Substitutions in a minibinder against a Lysobacter protein

The target is a C-type lysozyme inhibitor domain-containing protein from Lysobacter.

Target sequence: MNEPMTKFHTQAIAAALAFAGFLAAPAQAATMFSTYSQPGDPIGEGQSAVYTDSDSTLSLDADARSIRLSVSRGDDSWYVSLGAPRERKFEVGRYYDAENPTRRTGRAPYVYLASNGRRCDDAWGEIHIQQLQLDADERVVALEATVLQHCDSASAPVLAAVIRHNVAPLSLKIDSDPGDVVGEGLQKSYYGDTSVFELWGGGQSAMLNVHGQRDYWRASLFAPYGQILQVGTYPIGDAAPAGSAVFVFERPSRPCMRVSSGTLQILAVEYDPDGVITALHADFVQHCDGAAEAVRGTIRYRA

Starting binder sequence: DAEQEELERRDLEDIEALAKVLKRIVEAGGNGPEVKQWVKNEVLIIIKQQAKKAKDPEALEQKLIATMDRVLG

The predicted pose of the binder on its target:
């Protein structure tokens, strides 16, 4: 029976209800804009900020060729204008050597980040599109983008910004102890613009593949025998007895040789009507073969 | 097509790796044939999902099943 809103299982029920509500009625766009300004950047004045629909007015006007965002919160305002290379459309990927829109040369993409009347005369920048969905008229339905701007010279302090519209994060973050055989001390993050994420399976078993540049990670997740993966915390072990999940995080040349142990925490999980897994937010701690060292990480697959 | 062949090779490697994980579980726990069959059924779900994206889904499905059977027995 579904838990109706009162306990640990409320998150799974709320996730299922949110999934159904998302399919039926995401009538309100969910937009977020965040900034980080290095000291010396004249636009952000060395400050960081986060703007959401709950505290700000955000107006996104975007299609396959251009992304414009207006933000206001009290006396604070931002204007963002991003453009794909001339005669090209945005796709998931990275766009280097962006320029100011009024000084564009060649086929350069453009960036323009202005705040409270402060603007650049010229710009050096980058646009990273991590997630993108367009409708039939090529209007943006969903977007995750990161922008870098150096105001008025290539060596200027950076202004970084993130735009999210109707998407949840898509990432893998790894933090490994130096002695862990799988991660070997790596601390690295993967996002949709540099890596291909694939999530396969359903409620009893799932496999996540993250195909990065020059590396590849696989996470195999199995619910305890006879169960489905739900929001909650699972000991990692042998699936057959005692209610442990199986969780194996590996790369082709660096598997655990025997069994893994540790903790798998599911923070969110969603399934479509056919029981296919469509979203996963999980934190893990994995010890290979009884070792004290661990690889830790966070999976965010559209959740 | 060389790109298509590489994608299929990756799928075969993924299924082989998944099957090896599950083989360790079946063998390590002293689990009976019902757990082995459950494991095979779960791998088959993933195989069918991967095969759907292939140029020849039935051909890839059979190769992936053969890989699973070779590892799991």
């Amino acid at each position: 029976m579904n838990e109706p809103m009162t306990k640990f299982h409320t998150q799974a029920i709320a996730a299922a209800l949110a999934f159904a509500g998302f399919l039926a009625a995401p009538a309100q766009a969910a937009t977020m804009f965040s900034t980080y300004s290095q000291p010396g950047d004249p636009i952000g004045e060395g400050q960081s900020a986060v703007y959401t629909d709950s505290d700000s007015t955000l107006s996104l006007d975007a299609d396959a060729r251009s992304i414009r965002l207006s933000v206001s919160r009290g006396d604070d305002s931002w204007y963002v204008s991003l453009g794909a290379p001339r005669e090209r459309k945005f796709e998931v990927g990275r766009y280097y050597d962006a320029e100011n829109p009024t000084r564009r040369t060649g086929r350069a993409p453009y960036v323009y980040l202005a705040s409270n009347g402060r603007r650049c005369d010229d710009a050096w920048g980058e646009i990273h599109i991590q997630q993108l969905q367009l409708d039939a008229d090529e209007r943006v339905v969903a977007l995750e983008a990161t922008v870098l701007q150096h105001c008025d010279s290539a060596s200027a302090p950076v202004l970084a910004a993130v735009i999210r519209h109707n998407v949840a994060p898509l990432s893998l973050k790894i933090d490994s102890d130096p002695g862990d055989v799988v991660g070997e001390g790596l601390q690295k993050s993967y996002y949709g613009d540099t890596s291909v994420f694939e999530l396969w399976g359903g409620g009893q078993s799932a496999m996540l593949n993250v195909h990065g540049q020059r590396d590849y990670w696989r996470a195999s997740l199995f619910a305890p025998y006879g169960q489905i993966l739900q929001v909650g915390t699972y000991p990692i072990g042998d699936a057959a007895p005692a209610g442990s999940a199986v969780f194996v995080f590996e790369r082709p040349s660096r598997p655990c040789m025997r069994v893994s142990s540790g903790t798998l925490q599911i923070l969110a999980v969603e399934y479509d009507p056919d029981g296919v897994i469509t979203a996963l937010h999980a934190d893990f701690v994995q010890h290979c073969d009884g070792a004290a060292e661990a690889v830790r990480g966070t999976i965010r697959y559209r959740a | 097509d060389a790109e298509q062949e590489e994608l299929e090779r990756r799928d075969l490697e993924d299924i082989e790796a998944l099957a090896k994980v599950l083989k360790r579980i079946v063998e390590a726990g002293g689990n009976g044939p019902e757990v082995k069959q459950w494991v095979k059924n779960e791998v088959l779900i993933i195989i069918k999902q991967q095969a759907k994206k292939a140029k020849d889904p039935e051909a890839l499905e059979q190769k992936l099943i053969a890989t699973m059977d070779r590892v799991l027995g």

Nothing here rests on a binding experiment, and structures and outcomes alike are computed predictions.

The first step is Ile46→Tyr, in the binder's second helix, where isoleucine rests against the target's Trp200, Gly201 and Met207. Suppose this substitution were present. Would the binder be a poorer one? Yes, it is predicted to be far poorer. No reliable bound arrangement emerges, so there are no new contacts to inspect, though tyrosine may simply be too large. The starting design remains the parent, the best design so far, on which the next step builds.

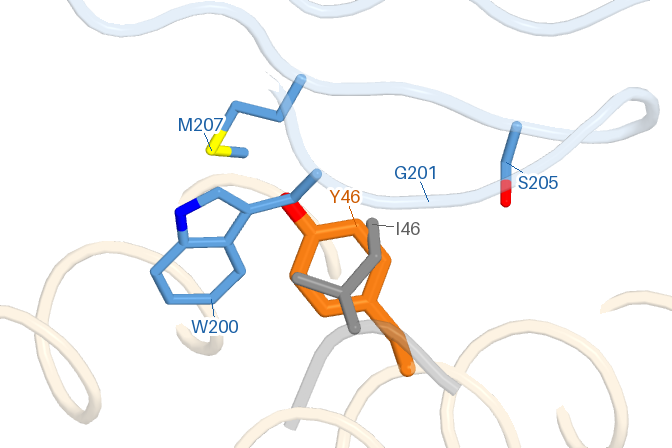
Ile46→Tyr, with the old side chain in gray, the new one in orange, and target residues including Trp200 and Met207 in blue. The close-ups each come from a single predicted structure, whose polar contacts are dashed; the description keeps to bonds found in a majority of the models.

How would Ile46→Val, at that same contact, change engagement with the target? It greatly weakens predicted engagement. Again the binder cannot be placed with confidence. Since both a larger and a smaller side chain fare badly, the site probably needs something close to isoleucine's shape.

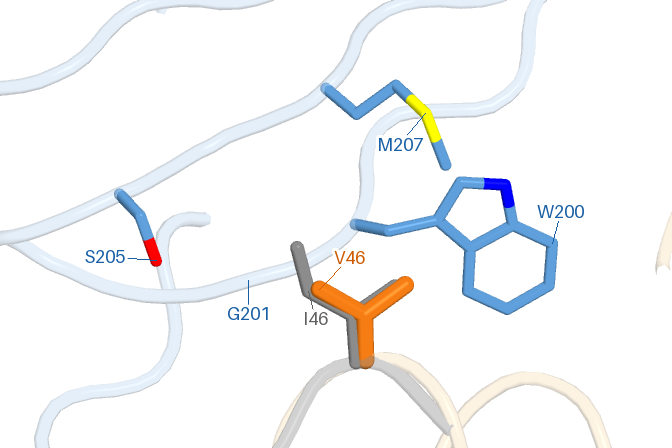
Ile46→Val beside the target's Trp200, Gly201 and Met207.

One turn along, the binder's Gln50 leans on the target's Trp200. Would Gln50→Trp strengthen the grip? No, the modelled grip is much weaker. Tryptophan touches target residues Trp200 and Met207, but despite some gains elsewhere, the binder's Ile46 loses Met207 and its Gln49 stops packing against the target's Gly201. The bulky ring seems to displace its neighbours, and glutamine stays.

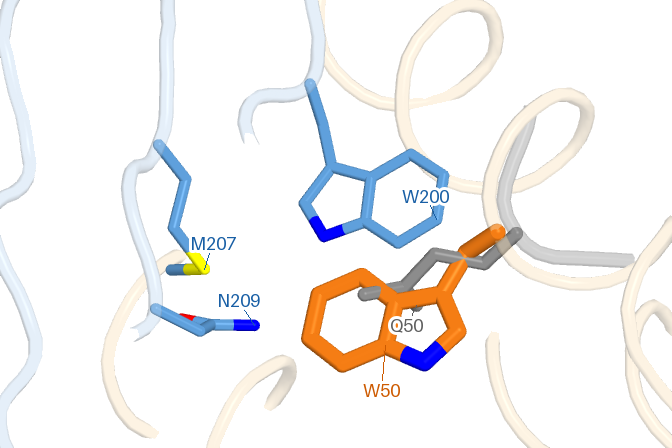
Gln50→Trp with the target's Trp200, Met207 and Asn209.

In the binder's first helix, Leu18 sits against the target's Met207 and Phe222. Relative to the parent, is the Leu18→Phe variant tighter or looser? Tighter, by prediction. The ring keeps those partners and also reaches the target's Ala206 and Ser220, probably fitting this strand surface more completely. The substitution is carried forward.

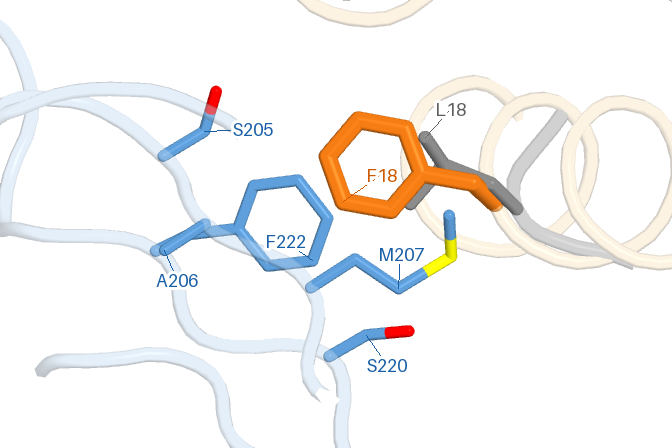
Leu18→Phe among the target's Ala206, Met207, Ser220 and Phe222.

The binder's Val21 nestles against the target's Phe222 and Val248. Does Val21→Asp improve binding? No, predicted binding is far worse. Aspartate brings a negative charge against those same hydrophobic residues and close to the target's Glu250, both likely costly. The binder's Arg24 also loses a hydrogen bond to the target backbone at Met257. Valine stays.

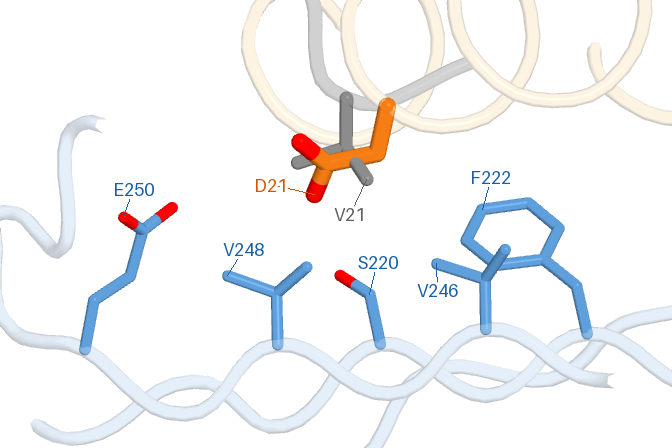
Val21→Asp near the target's Phe222, Val248 and Glu250.

The parent's Phe18 spans the target's Ala206, Met207, Ser220 and Phe222. Suppose Phe18→Trp were present. Would this be a poorer binder? Yes, a much poorer one is expected. Tryptophan trades the target's Ser220 for Ser205, and the binder's Arg24 again loses its bond to Met257. The larger ring may shift how the helix sits, and phenylalanine is retained.

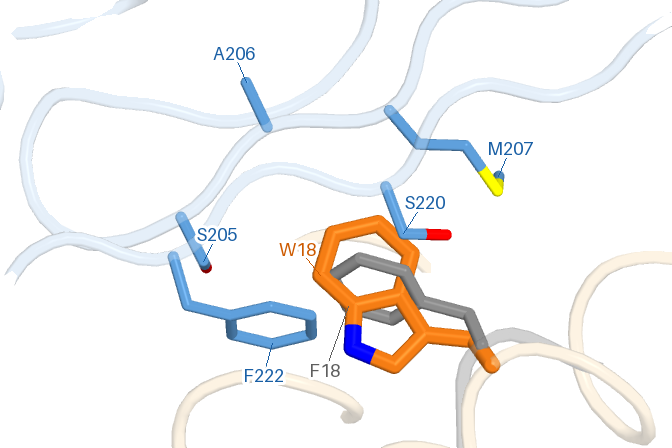
Phe18→Trp with the target's Ser205, Met207, Ser220 and Phe222.

Earlier in the first helix, the binder's Asp11 has no lasting contact with the target. How would Asp11→Phe change engagement? It strengthens computed engagement. Phenylalanine meets the target's Trp200, and the binder's Arg10 gains a salt bridge to the target's Glu198. Aromatic packing is a plausible reason, and this variant becomes the parent.

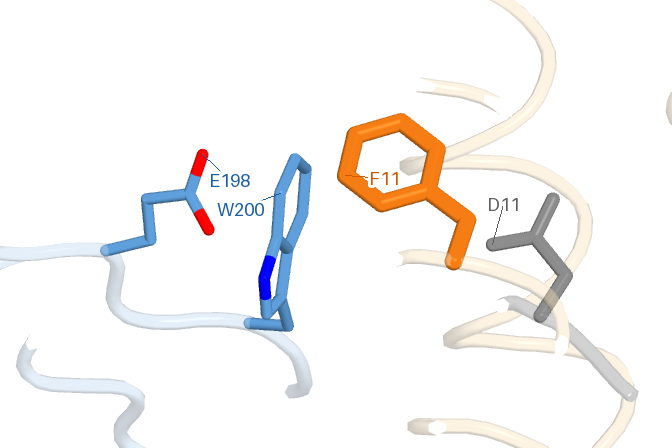
Asp11→Phe beside the target's Glu198 and Trp200.

Would Phe11→Ile, replacing the ring that lies on the target's Trp200, strengthen the grip? No, the predicted grip weakens sharply. Isoleucine finds no stable partner on the target. Being hydrophobic is apparently not enough here without the reach or flat face of phenylalanine, which stays.

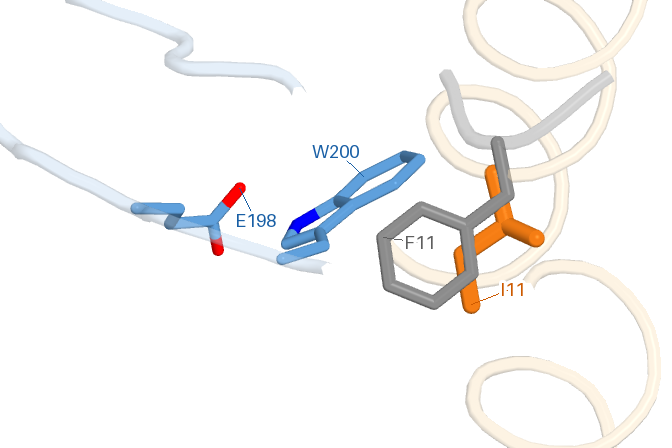
Phe11→Ile beside the target's Glu198 and Trp200.

The binder's Leu22, also in the first helix, presses on the target's Phe222. Is the Leu22→Gly variant tighter or looser than the parent? It is predicted to be tighter. Glycine only grazes Phe222, but binder residues Ile25, Ala28 and Glu42 gain contacts with the target's Ala239, Asp238 and Gln204, respectively. Glycine usually destabilizes a helix, yet removing bulk here may let the surrounding surfaces settle closer. The substitution is kept.

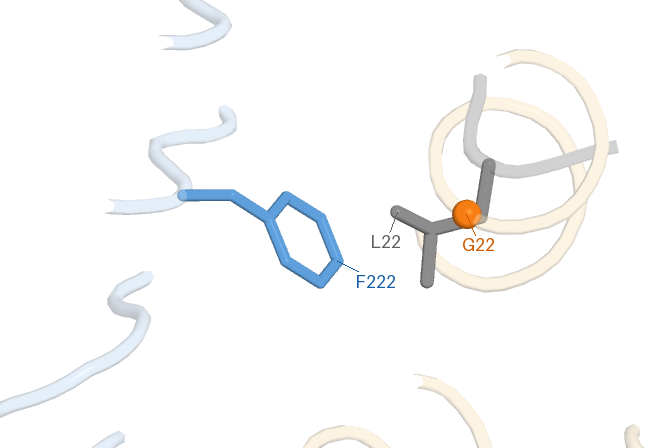
Leu22→Gly next to the target's Phe222.

The binder's Gln50 still rests on the target's Trp200. Does Gln50→His improve binding? No, the prediction is roughly neutral. Histidine keeps that contact while others nearby come and go. Its ring is smaller than tryptophan's and presumably fits without crowding. The parent is unchanged.

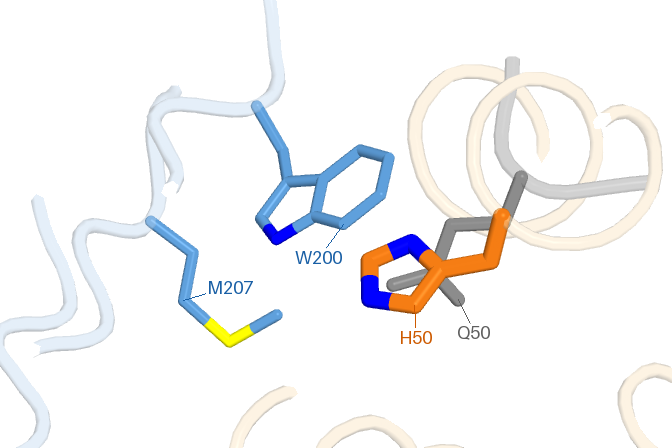
Gln50→His with the target's Trp200 and Met207.

In the second helix, the binder's Glu34 only brushes the target's Tyr225. Suppose Glu34→Asp were present. Would binding suffer? No, it is expected to be about as good as before. Aspartate has the same charge and the same marginal contact, which probably explains the indifference. Glutamate stays.

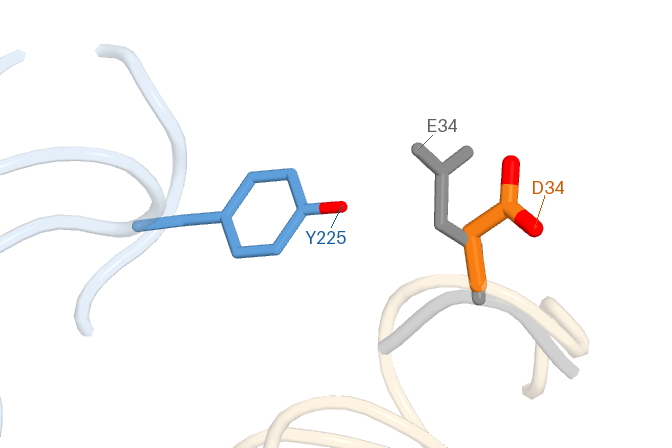
Glu34→Asp near the target's Tyr225.

How would Phe18→Gln, removing the ring that covers the target's Ala206, Met207, Ser220 and Phe222, change engagement? It leaves modelled engagement about the same. Glutamine still lies against Met207 and Phe222, and it forms hydrogen bonds to Ser220 and the backbone of Ala206. These may compensate for the ring, suggesting that a good fit matters more here than aromatic character. The parent keeps phenylalanine.

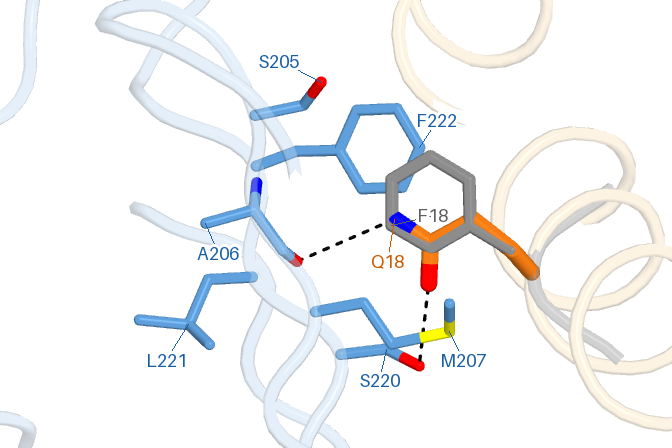
Phe18→Gln among the target's Ala206, Met207, Ser220 and Phe222.

The binder's Val21 now contacts the target's Ser220, Phe222 and Val248. Would Val21→Ile strengthen the grip? No, predicted binding stays roughly where it was. Isoleucine retains Phe222 and Val248, though not Ser220. Unlike aspartate, it preserves the hydrophobic character this patch seems to need, but it offers no clear gain and is not adopted.

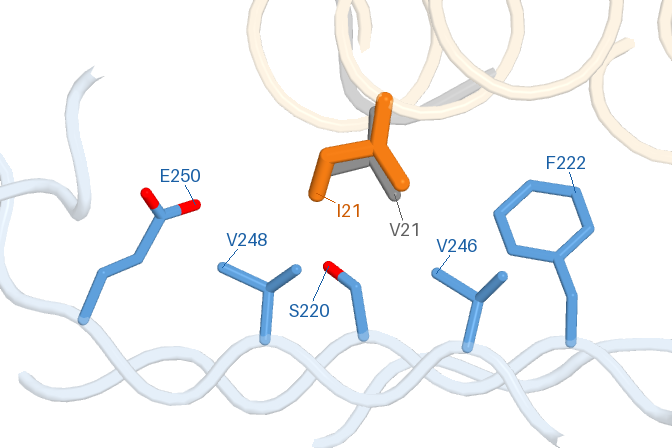
Val21→Ile with the target's Ser220, Phe222 and Val248.

From the first helix, the binder's Arg24 reaches a target loop, lying along Arg258 and hydrogen bonding to the backbone of Cys256 and Arg258. Is the Arg24→Lys variant tighter or looser than the parent? Neither, as the computed affinity is about equal. Lysine loses the bond to Arg258 but keeps the other contacts, so that bond appears dispensable. Arginine stays.

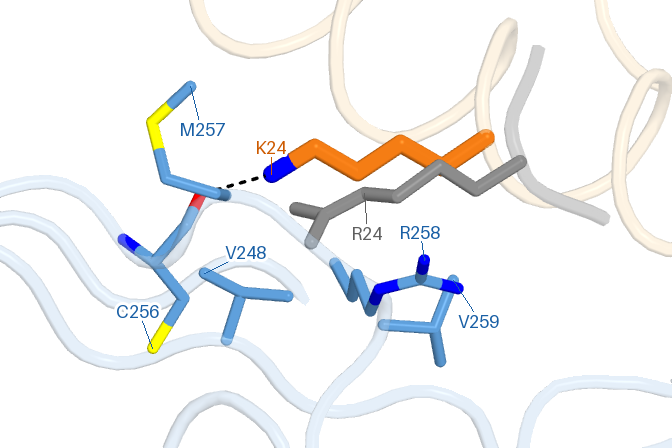
Arg24→Lys beside the target's Cys256, Met257 and Arg258.

Does Arg24→Gly, removing that loop-binding side chain altogether, improve binding? No, it is predicted to be roughly neutral, and the parent stands. Glycine makes no persistent contact with the target. The contacts do not explain why this costs so little, although exposed hydrogen bonds often add little because water competes for them.

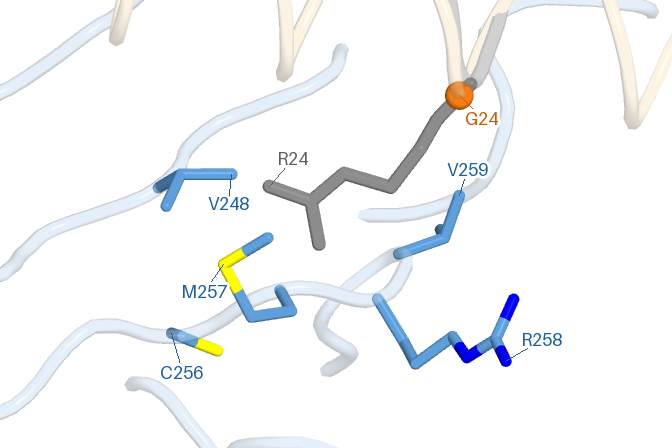
Arg24→Gly beside the target's Cys256, Met257 and Arg258.

The best design overall carries Asp11→Phe, Leu18→Phe and Leu22→Gly. It is predicted to bind far better than the starting design, and its interface is modelled with confidence.

Final binder sequence: DAEQEELERRFLEDIEAFAKVGKRIVEAGGNGPEVKQWVKNEVLIIIKQQAKKAKDPEALEQKLIATMDRVLG

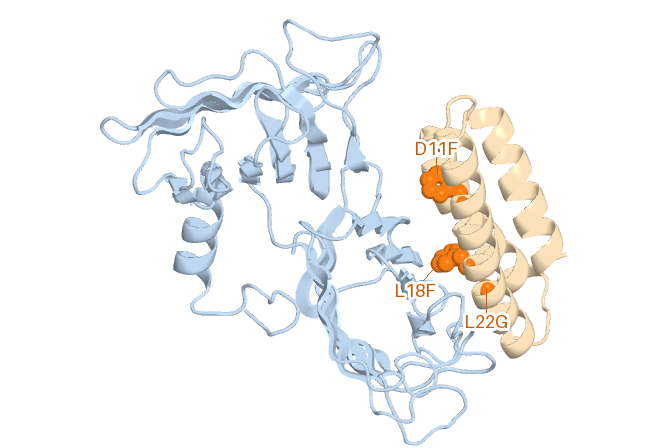
The whole final complex, with the target in pale blue, the binder in pale orange, and side chains that differ from the start as orange spheres.

The predictions favor a binder that closely covers the target's Trp200, Met207 and Phe222. Around Trp200, that means a far-reaching aromatic such as phenylalanine at binder position 11, isoleucine at 46, and a medium-sized residue such as glutamine or histidine at 50. Toward Phe222, they favor phenylalanine or a hydrogen-bonding glutamine at binder position 18, hydrophobic valine or isoleucine at 21, and glycine over leucine at 22.

Around this core, the binder's Arg10 and Asp14 form salt bridges with the target's Glu198 and Arg218, while its Trp38 and Glu42 hydrogen bond to the target's Gln204 and Ser205, though no step tests their importance. Binder positions 24 and 34 tolerate the substitutions tried. The predictions argue against oversized rings at 18, 46 and 50, shorter side chains at 11 and 46, and a negative charge at 21, next to the target's Glu250.